User: My target is a DUF1697 domain-containing protein from Zunongwangia, possibly just one domain of it, and my binder is a nanobody.

Target sequence: MKTYIAILKGINVGGHKKIMMADLRKMLCEISYIGEVNTYIQSGNIVFKASEENTDVLENLIQQKIADHYGFEVSTIVLSKENLSSIIDSNPYAEEEIKRLHCCFFKTDPILENRQKLETFDASPDAFTVGNSCMYICCATERYSKSNINNSVAEKILKIECTTRNWKTCTKLLEMLENL

Starting nanobody: EVQLQASGGGFVQPGGSLRLSCAASGYTFNNGIMGWFRQAPGKEREFVSAIVTFGSGKTYYADSVKGRFTISRDNSKNTVYLQMNSLRAEDTATYYCAPAGGWDGNWKPSSFSYWGQGTQVTVSS

A model of the two together, with the target as the first chain:
Amino acid sequence: MKTYIAILKGINVGGHKKIMMADLRKMLCEISYIGEVNTYIQSGNIVFKASEENTDVLENLIQQKIADHYGFEVSTIVLSKENLSSIIDSNPYAEEEIKRLHCCFFKTDPILENRQKLETFDASPDAFTVGNSCMYICCATERYSKSNINNSVAEKILKIECTTRNWKTCTKLLEMLENL
Amino acid sequence: EVQLQASGGGFVQPGGSLRLSCAASGYTFNNGIMGWFRQAPGKEREFVSAIVTFGSGKTYYADSVKGRFTISRDNSKNTVYLQMNSLRAEDTATYYCAPAGGWDGNWKPSSFSYWGQGTQVTVSS
């Protein structure tokens, strides 16, 4: 079995899409290709082993299981340990203050025209760099809520679904994968 | 409209120095990375150097240029520089600058979205 993360979009926010992490772990273990499920905090960060190697298939299995169990859709991004490690190692802002750092993960590959529009977007005073299947953000302050570049801006320009996590969460997930 | 202009190339003898500039208009360097690439006749475009344009300004160099080339930036001029010292014949190439669109941790030409005109550097005795 190989190891993966799954990140869930927009659960447990403002009393909406409520999912208990213990319930989530039990439910995901019922999927025949998935085992050894762990979670980190309540935003839907999942570390697991799977015998299925196609991440699109894993995304669909998890999304369908959640929809069947809870009755609502949750966009899900699955990354292998190797993909997450590559993303983390490639962050050009990694030496900056960690509270300013975020990673916006792309669910699908955007078309070139939309990617180019994002690459030229002026987010001053906040900084960002479009990477492979993600966007690295370095906010000018520690307050992400005031950033001119964020998940919504990326989704609007790229025309795809994205899910953003702070850098502490990204590095913790890789650490958990390394210990699984 | 984004425009990148590389300049400062020329003819120089082995051991000499040149300073290249890359000025941008219609684009601010808040996209994170600016890179220098070069292409000799009949060869593929290859990575030379890159600089993170925000924060600490981390720099990266190809092994072939480490210790001889220095990348820097001037935020007030929206410009990136490449100081090239101890030049060798194998440094002869057209030099290009580009923002880091598509960077994936690998310094390949396909990781950059925009290419300006190049500036020719010729090292010959």

What is the site like?

Expert: It spans target residues S90 to E96, a helical stretch around R115 and E119, and loops and strands from A123 to C138, mixing nonpolar and charged side chains. All structures here are computer models, and the binding effects are predicted from them rather than measured. Numbering is sequential along each chain, with no antibody scheme.

User: Would you expect V52R with F54I to help the nanobody engage the target?

Expert: No, the pair is predicted to hinder engagement, so the starting design remains the incumbent, the best so far. In the binder's CDR2, V52 rests against target P92 and Y93, and F54 against Y93, A127 and C138. The variant cannot be placed reliably. Adding a charge and removing a ring may spoil this largely nonpolar fit, but the trial cannot separate the mutations.

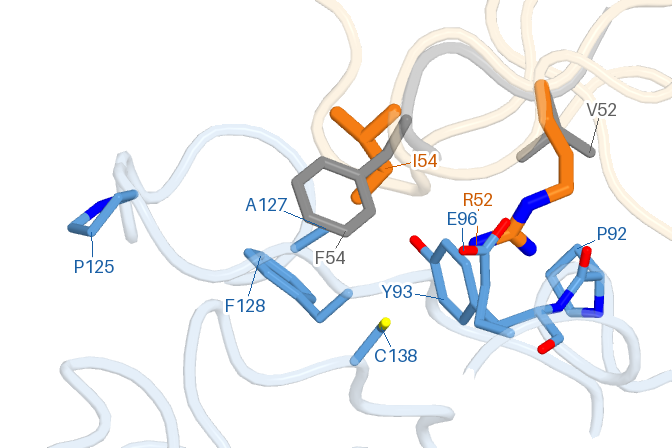
V52R and F54I on the earlier pose near target P92, Y93, A127 and C138, with old side chains gray, new ones orange and target residues blue. Here and below, any dashes link polar atoms that lie close in one sampled model; only those that persist from model to model count as bonds in the text.

User: Is the S113V variant worth synthesizing if my goal is tighter binding?

Expert: No, it is predicted to bind worse. Binder S113, in CDR3, hydrogen-bonds to target E119. Valine has no hydroxyl to offer that carboxylate, a plausible cause, though the variant gives no dependable pose to check.

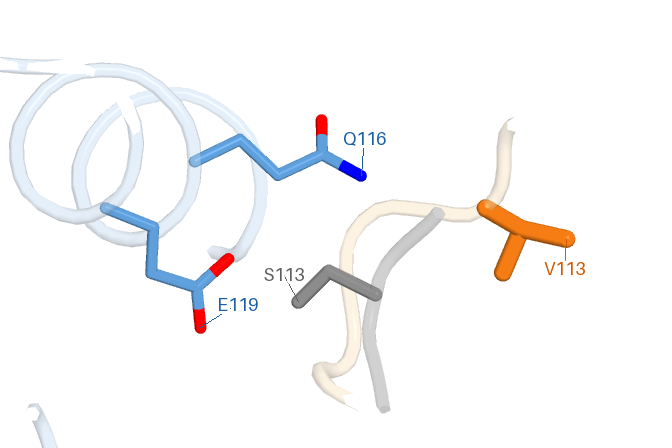
S113V overlaid on the earlier pose beside target Q116 and E119.

User: Tell me whether K58E with Y114L leaves binding better or worse than the incumbent's.

Expert: Worse, by prediction. Binder K58 in CDR2 forms a salt bridge with target E95, while Y114 in CDR3 lies against target Q116 and T120 and hydrogen-bonds to the Q116 backbone. Glutamate could repel E95, and leucine lacks the hydroxyl. The new pose is uncertain, and either mutation could be responsible.

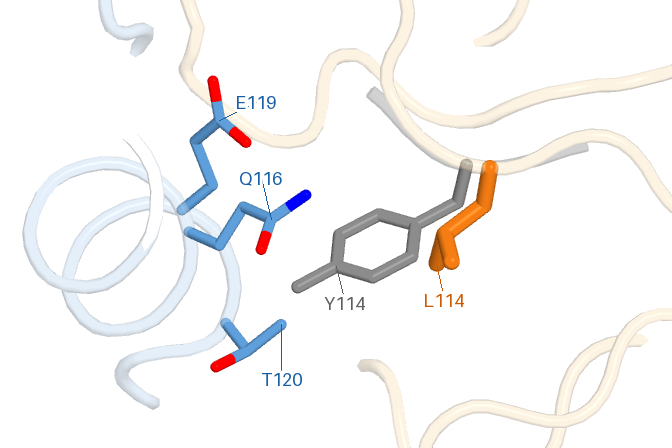
Y114L overlaid on the earlier pose near target Q116, E119 and T120.

User: Would you expect A100I to help?

Expert: Yes, it is predicted to help, and it joins the incumbent. Alanine at this CDR3 position only grazes target T129, and isoleucine has no consistent target contact. The pose shifts: in CDR1, N31 now meets target P125 and I33 meets Y93, while N30 loses its hydrogen bond to S124. Direct contacts at position 100 don't explain the gain; the larger side chain may reshape the loop.

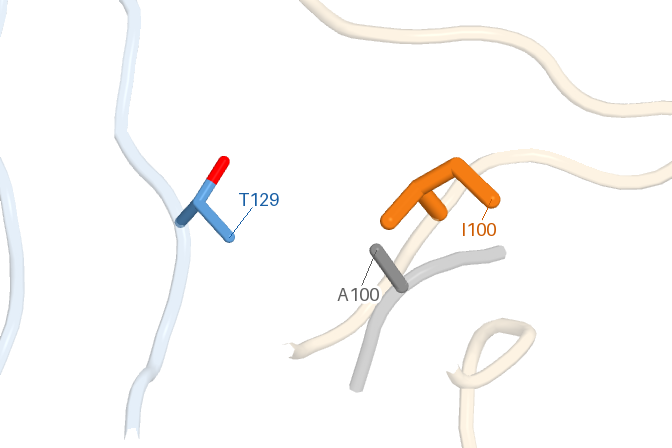
A100I beside target T129.

User: Is G102Y worth synthesizing?

Expert: Yes, tighter binding is predicted, so it is carried forward with A100I. Glycine in CDR3 merely brushes target E119, T129 and V130, whereas tyrosine packs against R115, V130 and G131, apparently filling spare room. Binder V52 also gains contact with target Y93, and binder W103 a hydrogen bond to the target's S90 backbone.

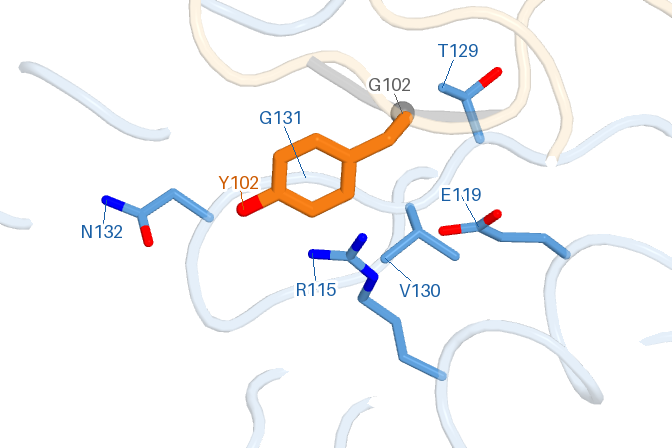
G102Y among target R115, E119, V130 and G131.

User: Does G55T leave binding better or worse?

Expert: Worse, in the model. In CDR2, threonine turns glycine's faint contact with target E96 into a hydrogen bond. However, binder N31 and W103 lose their hydrogen bonds to the target backbone at D126 and S90, and binder F54 leaves target Y93. The loop may need glycine's flexibility.

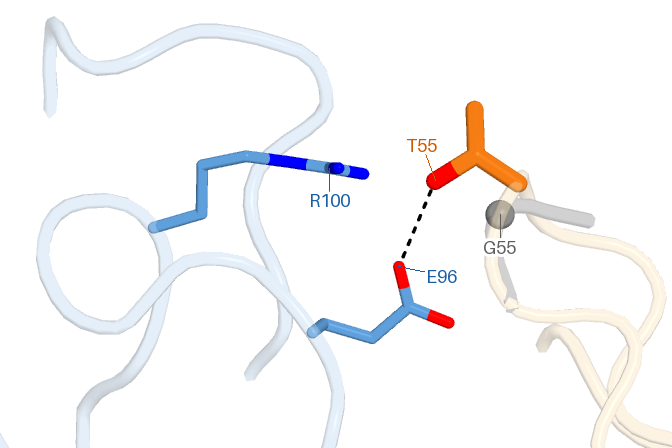
G55T near target E96 and R100.

User: Should D104F help the binder engage?

Expert: No, it is expected to hinder engagement severely. Binder D104 in CDR3 hardly reaches target N132, yet with phenylalanine no reliable pose emerges. So slight a contact doesn't explain the loss; perhaps aspartate supports the loop's shape, or the ring doesn't fit.

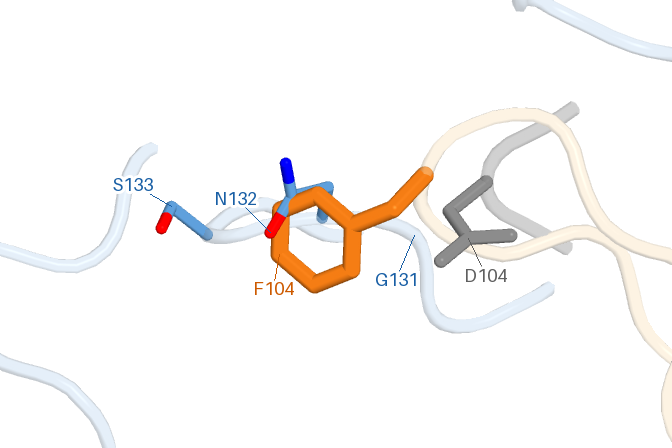
D104F overlaid on the earlier pose near target G131, N132 and S133.

User: Would F54Y be worth making for tighter binding?

Expert: No, predicted binding is far worse. Binder F54 nestles among target Y93, E96, A127 and C138. Of these, tyrosine keeps only C138, instead touching and hydrogen-bonding to target R100. Binder W103 also loses its bond to the S90 backbone. The hydroxyl seems to draw the ring out of a snug nonpolar seat.

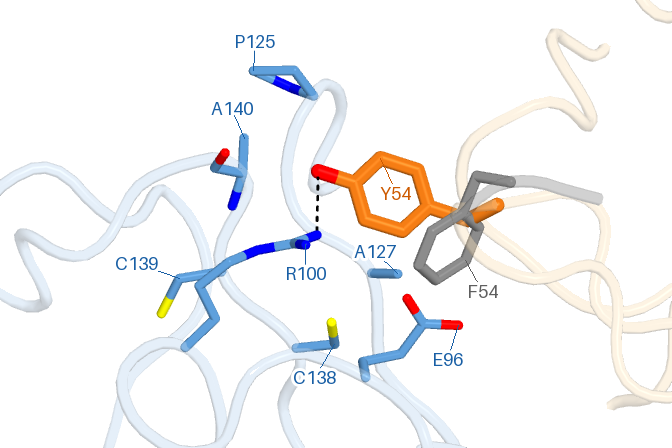
F54Y with target E96, R100, A127 and C138.

User: Tell me how G32K with W107Y compares with the incumbent.

Expert: It is predicted to bind better, and both mutations are kept. Binder position 32 in CDR1 has no lasting target contact as glycine or lysine. In CDR3, W107 leans on target P92, whereas tyrosine finds no regular partner, and binder V52 loses contact with target Y93. The contacts don't explain the improvement, and neither mutation can take the credit alone.

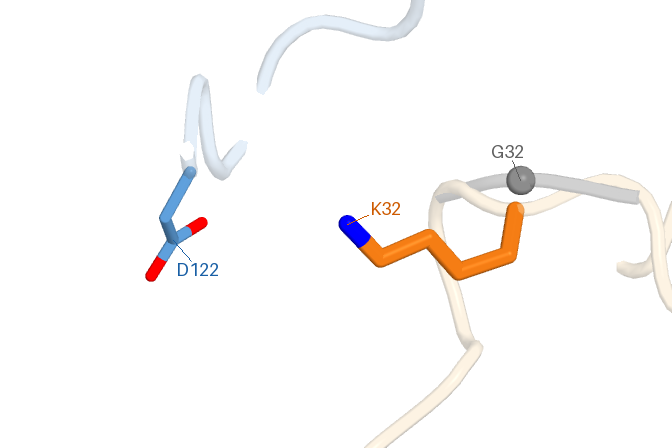
G32K with target D122.

User: Would you expect I100A with Y102G to help?

Expert: No, restoring these starting residues is predicted to hurt greatly. Neither holds a target contact, so the tyrosine's packing against R115, V130 and G131 disappears. The pose shifts: binder S111 gains a hydrogen bond to target R115, but K58 loses its packing and salt bridge with E95, and framework Y60 its bond to the P92 backbone. Together, I100 and Y102 may help orient the whole nanobody.

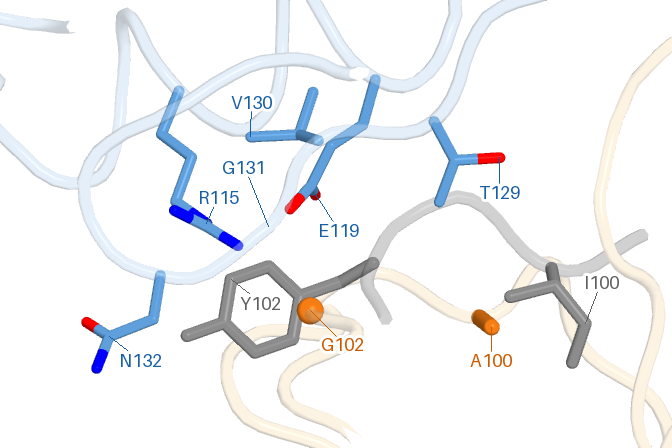
I100A and Y102G near target R115, T129, V130 and G131.

User: Is Y102L worth synthesizing?

Expert: Probably not; predicted binding is about unchanged, so tyrosine stays. Leucine still reaches target R115 and V130, though not G131, and binder I33 picks up target T129. A medium-sized hydrophobic side chain appears sufficient here, without a ring or hydroxyl.

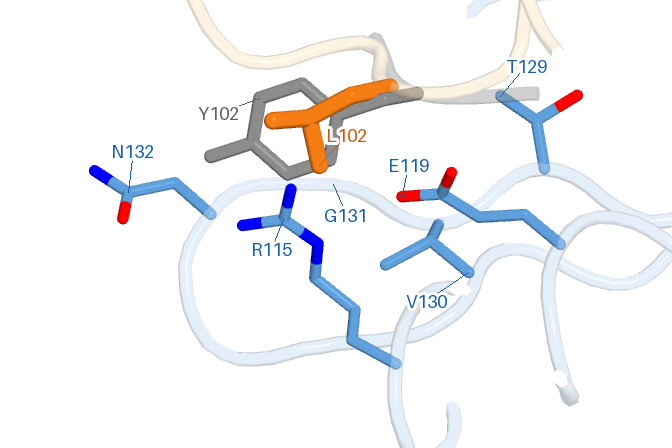
Y102L beside target R115, V130 and G131.

User: Does Y102W leave binding better or worse?

Expert: Far worse, as computed. Tryptophan retains target G131 but loses R115 and V130, the partners that tyrosine and leucine share. A new contact between binder F112 and target E119 doesn't compensate. The double ring may be too bulky for this space.

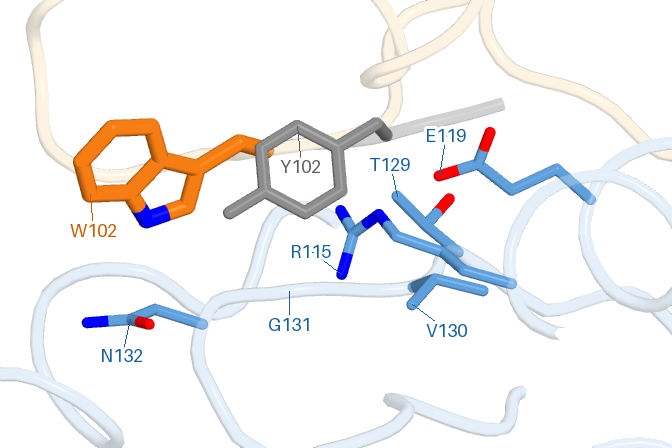
Y102W beside target R115, E119, V130 and G131.

User: Would N31S help engagement?

Expert: No, modelled engagement seems unaffected, and the incumbent stands. Binder N31 in CDR1 hydrogen-bonds to target S124 and the D126 backbone, and sits against S124 and A127. Serine keeps only the S124 hydrogen bond, suggesting that the other contacts add little.

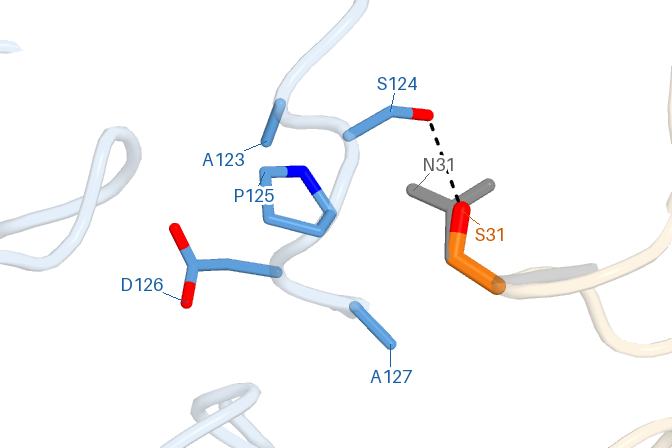
N31S near target S124, D126 and A127.

User: Is G55R with Y102L worth making?

Expert: No, it is expected to bind far worse. Where glycine skims target E96, arginine forms a salt bridge and packs against it, but also presses on the like-charged R100. Leucine at 102 now sits against target P92, T129 and Y136, its backbone hydrogen-bonding to R115, V130 and N132. Binder N31 gains packing with target D126, and K32 bonds to the E119 and F121 backbones, while I33 and F54 both lose target Y93. Since Y102L alone is neutral, G55R is the likelier cause, by itself or in combination.

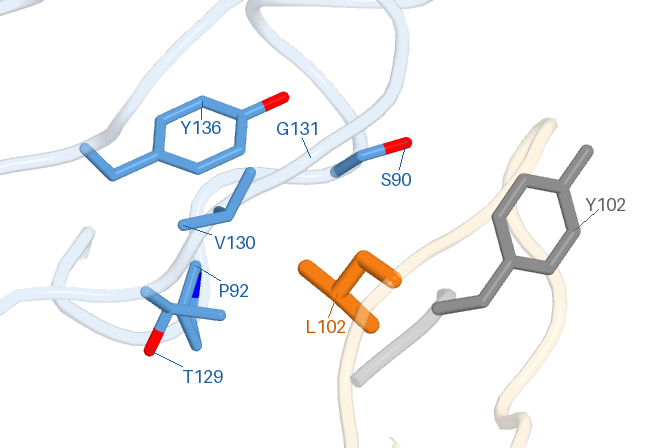
Y102L, with the old binder overlaid on the new pose, near target P92, T129, V130 and Y136.

User: Is binding better or worse with I100V?

Expert: Neither; predicted binding is about equal, and isoleucine stays. Both side chains only graze target T129. Both are also beta-branched and hydrophobic, so they may support CDR3 in a way alanine cannot.

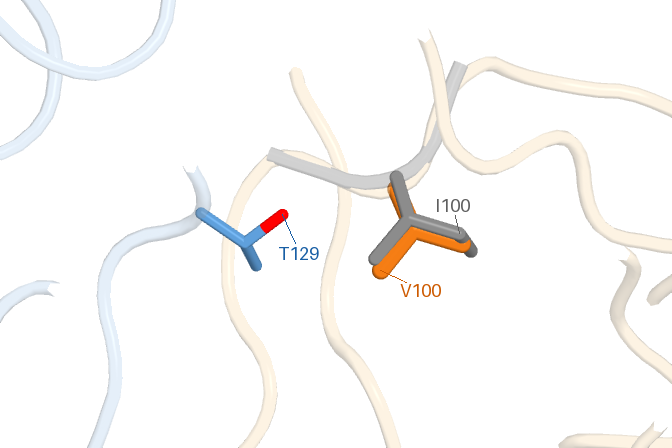
I100V beside target T129.

User: Would you expect G55S to help?

Expert: No, it is predicted to hinder engagement. Like threonine, serine adds a hydrogen bond to target E96, which glycine scarcely contacts. Every replacement tried here engages E96 yet fares worse, suggesting that this part of CDR2 needs a backbone shape that glycine adopts most easily.

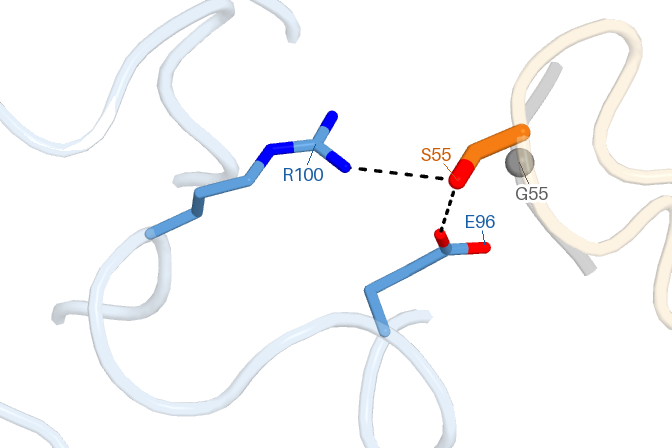
G55S near target E96 and R100.

User: Is S56D worth synthesizing for tighter binding?

Expert: No, weaker binding is predicted. Binder S56 in CDR2 hydrogen-bonds to target E96 through both backbone and side chain. Aspartate keeps only the backbone bond and brings a negative charge near the glutamate, which probably repels it.

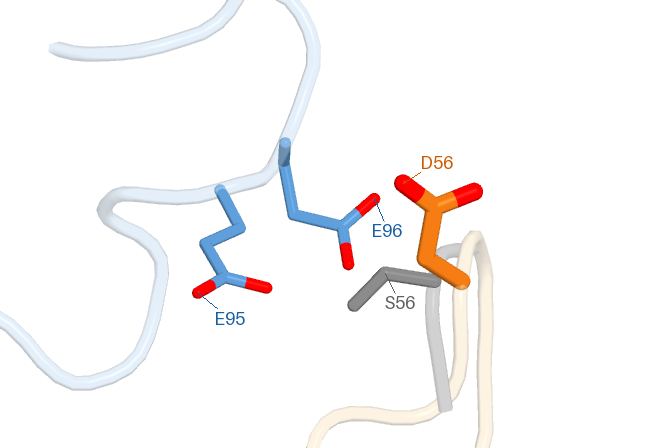
S56D beside target E95 and E96.

User: Which design is best overall?

Expert: The incumbent carrying G32K, A100I, G102Y and W107Y. It is predicted to bind far better than the start, with moderate confidence in its modelled interface.

Final sequence: EVQLQASGGGFVQPGGSLRLSCAASGYTFNNKIMGWFRQAPGKEREFVSAIVTFGSGKTYYADSVKGRFTISRDNSKNTVYLQMNSLRAEDTATYYCAPIGYWDGNYKPSSFSYWGQGTQVTVSS

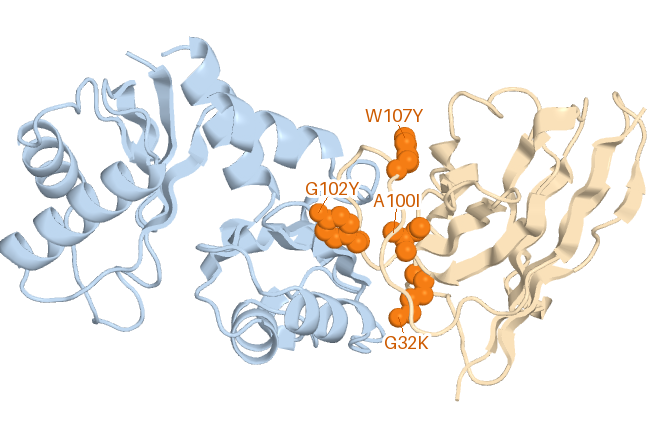
The final complex, with the target pale blue, the binder pale orange, and G32K, A100I, G102Y and W107Y as orange spheres.

User: What does this target want from a binder?

Expert: The predictions favor a CDR3 whose G101 and W103 pair backbone to backbone with target V130, with W103 also covering P92 and T129 and bonding to the S90 backbone. Binder position 102 suits tyrosine or leucine against target R115 and V130, and position 100 suits isoleucine or valine. Binder K32 and Y107 are favored as a pair, for unclear reasons.

Around target P92, Y93, A127 and C138, the models favor nonpolar packing from binder I33 and F54. The acidic target residues E95 and E96 suit a positive K58 and a neutral hydrogen-bond donor, S56. Asparagine or serine at binder position 31 serves target S124, while binder Y60 and S111 hydrogen-bond to the P92 backbone and Q116.

The predictions argue against replacing binder G55, adding a hydroxyl to F54, or placing aspartate at 56, tryptophan at 102, phenylalanine at 104 or valine at 113. They also disfavor V52R with F54I, K58E with Y114L, and reverting 100 and 102 together. On this surface, preserving loop shape and nonpolar fit appears to matter more than adding a hydrogen bond or salt bridge.